Side-chain swaps in a minibinder against a response regulatory domain

The target is a response regulatory domain-containing protein from unclassified Verrucomicrobiota.

Target sequence: MNAVKPASAPAQGRSLKRQIFVVEDHMFMRRSIVEAIEREPDLAVCGQAENAQEALSAIASLKPDVVLTDIQLKSSSGLDLINALCAQSPAIPVVATTMFNVNQNRRLARAAGAVGFVSKQDGPDRMVATIREVLKAGKEPVENP

Starting binder sequence: NEDEEEIERKIERIMERIEELFRELDDLGDRSEALKEIRKIYRKLKKEYEEDPEKNKEELLQFFSTLLFMLQMKIRDMRERRR

All structures and changes in binding described here are computed, and none has been checked by measurement.

What happens when the binder's third helix takes two swaps, glutamine 72 to arginine and methionine 73 to tyrosine? In the starting design, our initial reference, both residues touch the target's Pro124, and Met73 also meets Glu35, Ala36 and Arg39. Predicted binding is much weaker. The model cannot place this variant reliably, so no contacts are available to explain why.

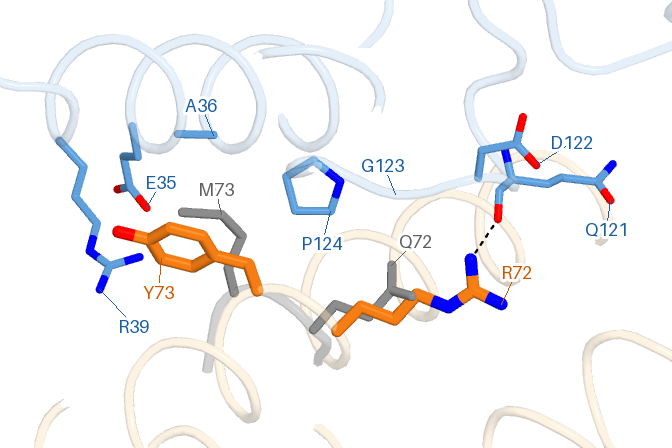
Arg72 and Tyr73 near target Glu35, Arg39 and Pro124, with old side chains in gray, new ones in orange and target residues in blue. The close-ups each come from a single predicted structure, whose polar contacts are dashed; the text counts only contacts that most of the models share.

How about glutamate 58 to aspartate, leucine 68 to glutamine and phenylalanine 69 to methionine, on the same helix? Glu58 and Leu68 only graze the target's Phe100 and Gln121, respectively, while Phe69 nestles among Met29, Ser32, Ile33, Gly123, Pro124 and Met127. The variant ranks far lower, with no dependable binding position. Losing the ring from that largely nonpolar pocket is a plausible cause, though untested alone.

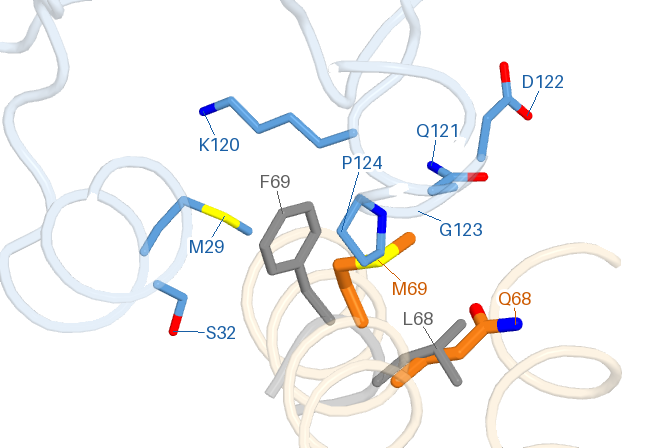
Met69 and Gln68, overlaid on the reference pose, near target Met29, Gln121 and Pro124.

What does glutamine 72 to isoleucine do by itself? The binder's glutamine rests against the target's Pro124. The swap is computed to be unfavorable. Isoleucine keeps that contact, while binder Arg76 stops packing against target Asp125. A branched, nonpolar side chain may suit this spot less well than a flexible, polar one.

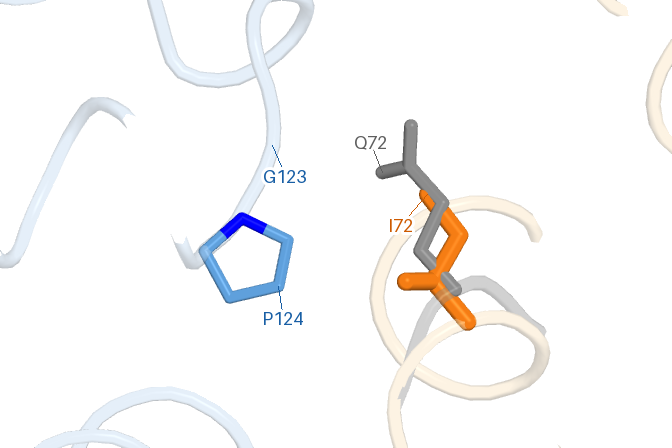
Glutamine 72 to isoleucine beside target Gly123 and Pro124.

And threonine 66 to alanine? Thr66, on the third helix, lies against the target's Phe28 and Met29. The swap is predicted to be tolerated, ranking about level, and the reference stays unchanged. Alanine reaches the same residues and binder Phe63 picks up target His26, so threonine's hydroxyl seems dispensable.

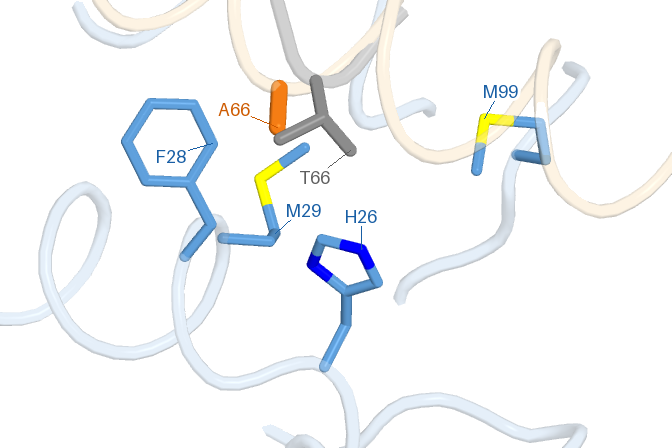
Threonine 66 to alanine near target His26, Phe28 and Met29.

What comes of pairing glutamine 62 to asparagine with glutamine 72 to glutamate? These third-helix glutamines touch the target's Met99 and Pro124, respectively. The pair is predicted to be severely damaging, and the binder's placement becomes uncertain. One swap shortens a side chain and the other adds negative charge near target Asp122 and Asp125, but their effects cannot be separated.

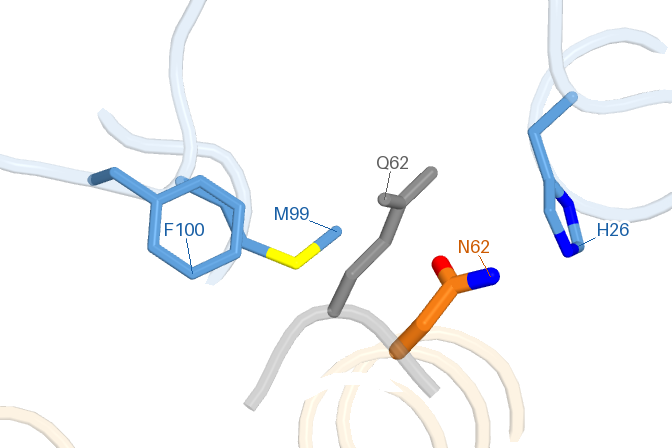
Glutamine 62 to asparagine near target His26, Met99 and Phe100.

How does serine 65 to valine fare? The small, polar Ser65 sits on the third helix against the target's Met99. Predicted binding is much stronger, and this variant becomes the reference. Valine reaches target Lys120 and Gln121, and binder Lys10 gains contact with Phe100, although binder Arg76 loses its packing on Asp125. Valine's methyl groups probably fill space that serine left open beside the hydrocarbon portions of those target side chains.

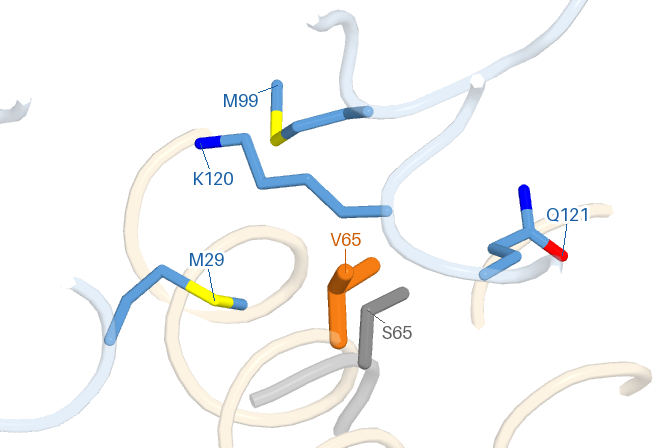
Serine 65 to valine among target Met29, Met99, Lys120 and Gln121.

With Val65 in place, what do glutamine 72 to arginine and methionine 73 to tyrosine do? Binder Gln72 now hydrogen-bonds to the backbone of target Gln121 as well as touching Pro124, and Met73 lies against Glu35, Ala36, Arg39 and Pro124. The variant ranks far lower. Arginine preserves glutamine's contacts, but tyrosine misses Pro124, and binder Lys10 and Leu61 let go of target Phe100 and Met99, respectively. The added bulk may shift the binder, though neither swap can be singled out.

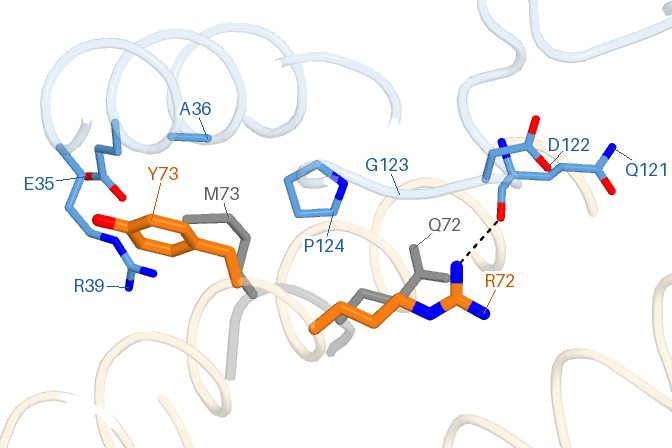
Arg72 and Tyr73 near target Glu35, Arg39, Gln121 and Pro124.

What if methionine 73 to tyrosine comes with arginine 9 to glutamate and methionine 70 to glutamine? Arg9, on the first helix, has no lasting target contact, Met70 brushes the target's Phe28 and Ser32, and Met73 sits as before. The combination is computed to be favorable, and all three swaps enter the reference. Gln70 hydrogen-bonds to Ser32, Tyr73 retains methionine's packing partners, and Glu9 makes no steady contact. Binder Glu2 also engages target Phe100 and the backbone of Asn101 and Val102. An amide suits a serine neighbor, but no single swap can take the credit. Tyrosine is evidently acceptable here, which casts suspicion on Arg72 in the earlier pairings.

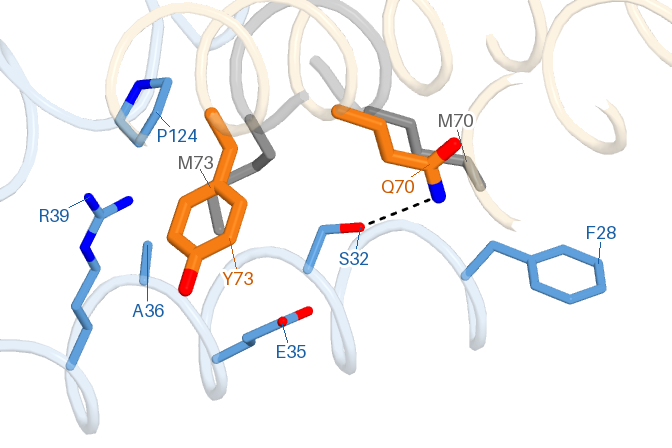
Tyr73 and Gln70 near target Ser32, Glu35, Ala36 and Arg39.

What about isoleucine 14 to tyrosine with glutamine 72 to serine? Ile14, on the first helix, leans on the target's Gln121, and Gln72 bonds to that residue's backbone. Predicted binding is far weaker. Tyr14 adds a hydrogen bond to Gln121, but Ser72 only touches Pro124, apparently too short for the backbone bond. Binder Glu2 and Asp3 also lose contacts with target Phe100 and Asn103, respectively. Either swap could be responsible.

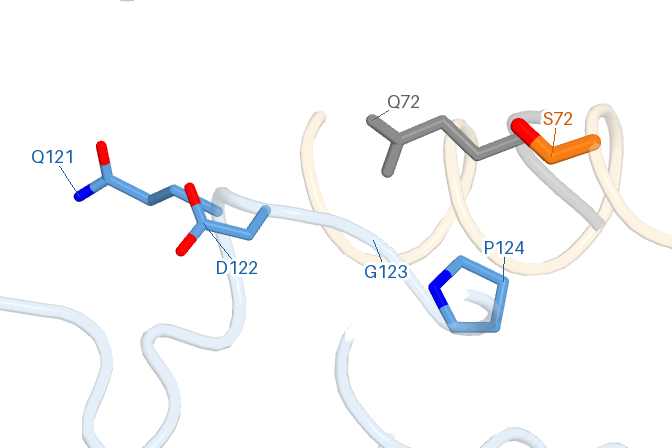
Glutamine 72 to serine beside target Gln121 through Pro124.

What is the effect of arginine 13 to lysine? From the first helix, Arg13 hydrogen-bonds to the target's Gln121. This variant ranks lower. Lysine finds no steady partner, and binder Glu2 slips from target Phe100 and Asn101. Since the charge is unchanged, arginine's reach and broad hydrogen-bonding tip are probably what matter.

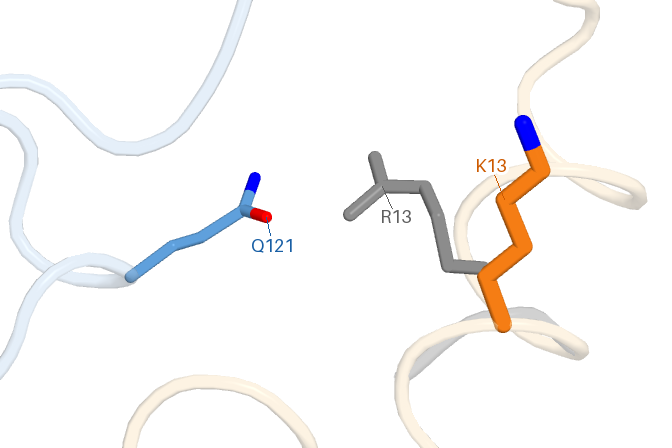
Arginine 13 to lysine near target Gln121.

Next, what does leucine 61 to tryptophan bring? Leu61, on the third helix, packs against the target's Met99 and Phe100. The swap is predicted to be damaging. Tryptophan keeps both partners, reaches Gln121 and bonds to the Met99 backbone, yet binder Glu2 loses its hold on the target loop at Phe100 to Val102. The large ring may make its own contacts at the expense of others.

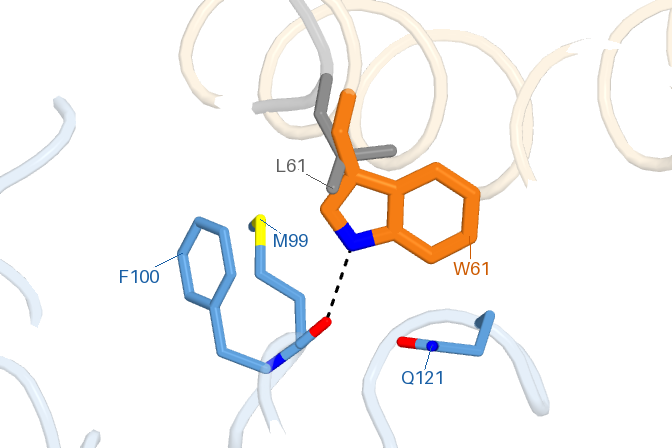
Leucine 61 to tryptophan near target Met99, Phe100 and Gln121.

How do leucine 68 to methionine, phenylalanine 69 to glutamate and glutamine 70 to alanine behave together? Leu68 skims the target's Gln121, Phe69 occupies the pocket between Met29 and Met127, and Gln70 bonds to Ser32. The set is computed to be highly unfavorable, and no trustworthy pose emerges. Burying a charge in a nonpolar pocket is the likeliest problem, though alanine also cannot make the Ser32 bond.

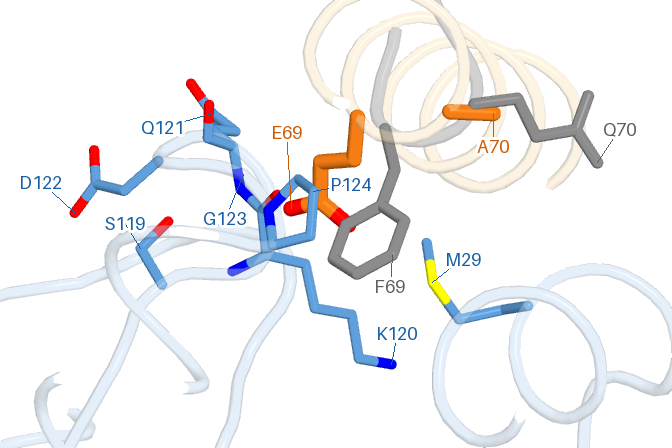
Glu69 and Ala70, overlaid on the reference pose, near target Met29, Gly123 and Pro124.

What about leucine 68 to asparagine alone? The binder's leucine has only a glancing contact with target Gln121. Predicted binding is weaker. Asparagine bonds to the Gln121 backbone and binder Phe69 reaches target Ala36, but binder Glu2 again parts from Phe100, Asn101 and Val102. Asparagine is a poorer helix former than leucine, which may offset its new bond.

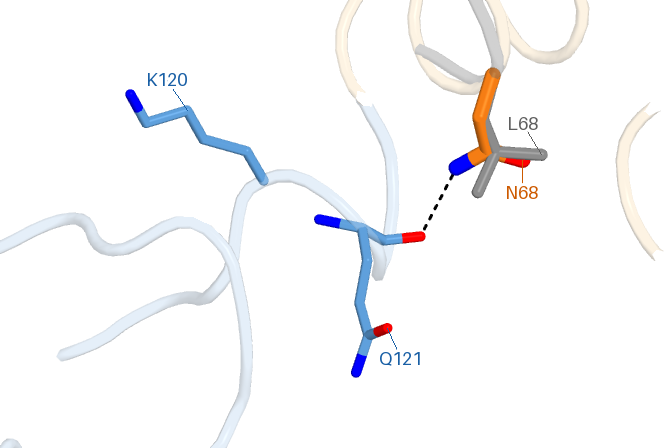
Leucine 68 to asparagine beside target Lys120 and Gln121.

Where does glutamine 62 to leucine lead? Binder Gln62 lies against the target's His26 and Met99. The variant ranks much lower. Leucine touches the same residues, while binder Glu2 trades its Phe100 contact and backbone bonds for packing on Val102 and a bond to Gln121. Glutamine's long, polar side chain may fit better beside histidine, but the contacts do not explain so large a drop.

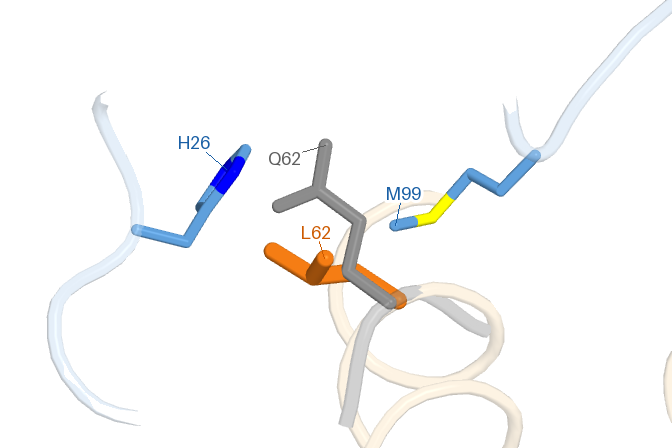
Glutamine 62 to leucine near target His26 and Met99.

What follows from aspartate 3 to threonine plus aspartate 27 to glutamate? Asp3, in the binder's N-terminal loop, touches target Asn101 and Asn103 and bonds to the backbone from Val102 to Gln104. Asp27, on the first helix, has no regular target partner. The pair is computed to be unfavorable. Neither new residue holds a contact, and binder Gln72 loses its bond to target Gln121 as other contacts shuffle. The missing Asp3 carboxylate is the likelier cause.

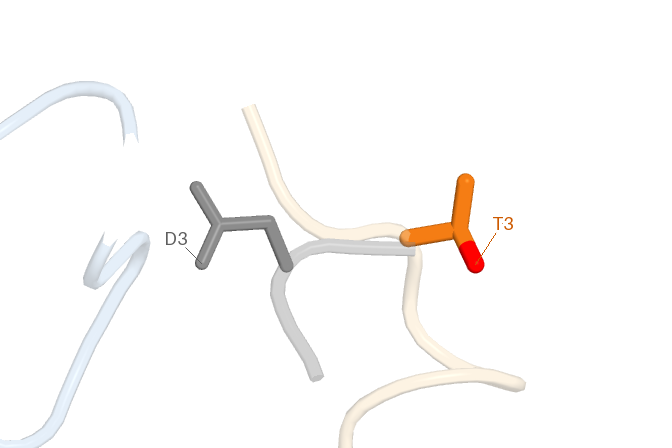
Aspartate 3 to threonine, with the old binder overlaid on the new pose and no target residue close enough to draw.

And if aspartate 3 to threonine accompanies glutamate 2 to proline? Alongside Asp3 and its backbone bonds, binder Glu2 touches target Phe100 and bonds to the backbone of Asn101 and Val102. Predicted binding is much weaker. Proline keeps only the Phe100 contact, threonine has no steady partner, and binder Val65 loses a contact with target Met99. Removing both acids probably unfastens this end of the binder.

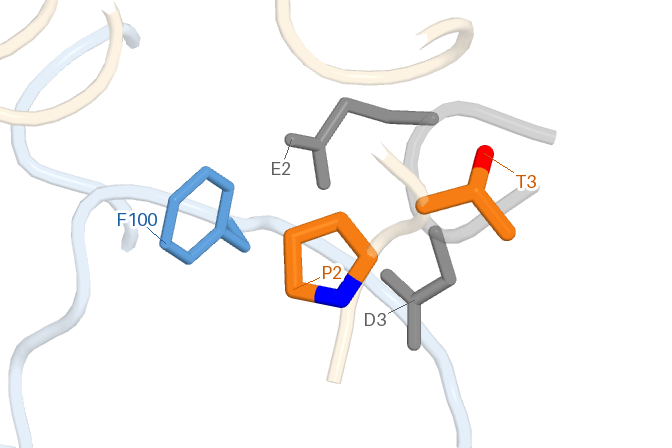
Pro2 and Thr3 near target Phe100, with the old binder overlaid on the new pose.

What results from glutamate 2 to threonine, phenylalanine 69 to alanine and tyrosine 73 to lysine? Glu2 holds the target's Phe100 loop, Phe69 fills its nonpolar pocket, and Tyr73 covers Glu35, Ala36, Arg39 and Pro124. The trio is predicted to be very damaging, leaving the binder without a credible position. Alanine would leave the pocket largely empty and lysine would put positive charge near Arg39, so several causes are possible.

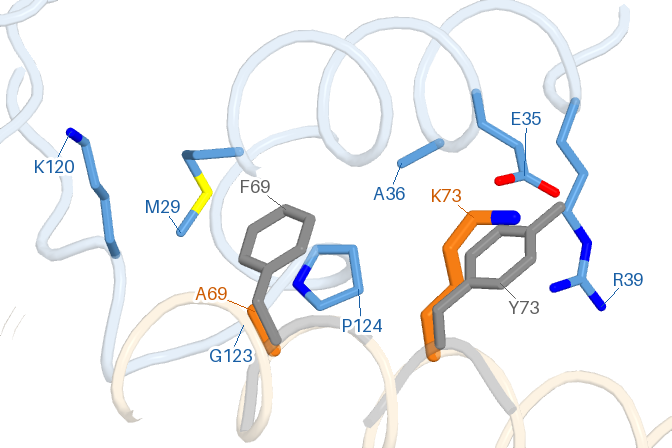
Ala69 and Lys73, overlaid on the reference pose, near target Met29, Arg39 and Pro124.

What does aspartate 3 to serine do alone? Binder Asp3 bonds to the target backbone from Val102 to Gln104. The variant ranks far lower. Serine makes no lasting contact, and although binder Phe69 gains target Ala36, that does not compensate. As with threonine, a hydroxyl seems a poor substitute for a carboxylate, which can accept hydrogen bonds from several backbone amides at once.

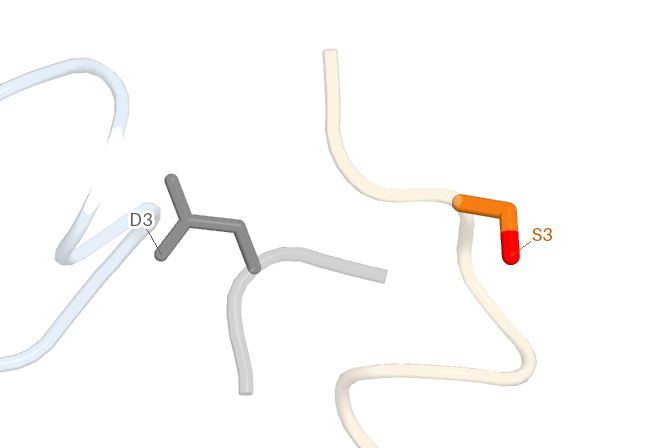
Aspartate 3 to serine, with the old binder overlaid on the new pose and no target residue within drawing range.

How about glutamate 58 to tyrosine with phenylalanine 63 to glutamate? On the third helix, Glu58 just brushes the target's Met99, and Phe63 rests on Phe28. The pair is predicted to be advantageous and joins the reference. Tyr58 packs against target Phe100, and Glu63 hydrogen-bonds to His26. Binder Ile7, Leu68 and Gln72 gain packing on Phe100, Gln121 and Gly123, respectively, while Tyr73 leaves Pro124. Both pairings, ring with ring and acid with histidine, make chemical sense, and either or both may contribute.

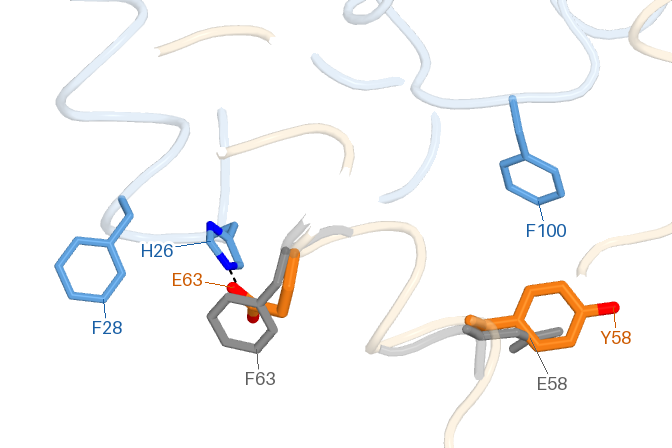
Glu63 and Tyr58 near target His26, Phe28 and Phe100.

This variant is the best overall, ranking far above the start with a confidently modelled interface. It carries Glu9, Tyr58, Glu63, Val65, Gln70 and Tyr73.

Final binder sequence: NEDEEEIEEKIERIMERIEELFRELDDLGDRSEALKEIRKIYRKLKKEYEEDPEKNKYELLQEFVTLLFQLQYKIRDMRERRR

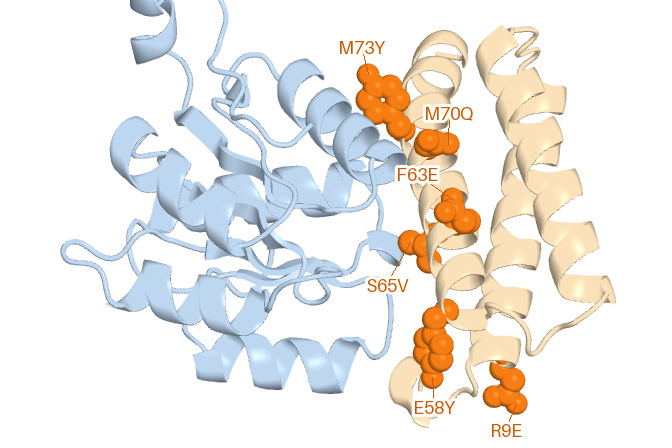
The final complex, with the target in pale blue, the binder in pale orange and side chains that differ from the start as orange spheres.

Against this target, the predictions favor a nonpolar core on the binder's third helix: Phe69 in the pocket lined by Met29, Ile33 and Met127, a compact Val65 against Met99, Lys120 and Gln121, and leucines at 61 and 68. Position 66 accepts threonine or alanine. Around that core, they favor glutamines at 62 and 72, Arg13 bonding to target Gln121, and acids at 2 and 3, especially Asp3, facing the target backbone from Asn101 to Gln104. Tyr58, Glu63, Gln70 and Tyr73 are supported only in combination, and the binder's salt bridges from Arg76 to Glu40 and Asp125 and from Asp77 to Arg39 remain untested.

The predictions argue against replacing Asp3 or Gln72, enlarging Leu61 to tryptophan or giving up the Phe69 ring, although that ring was only ever swapped alongside other residues. They also caution against judging a swap by its new hydrogen bond, since several variants gain one and still rank lower while the binder's N-terminal contacts loosen.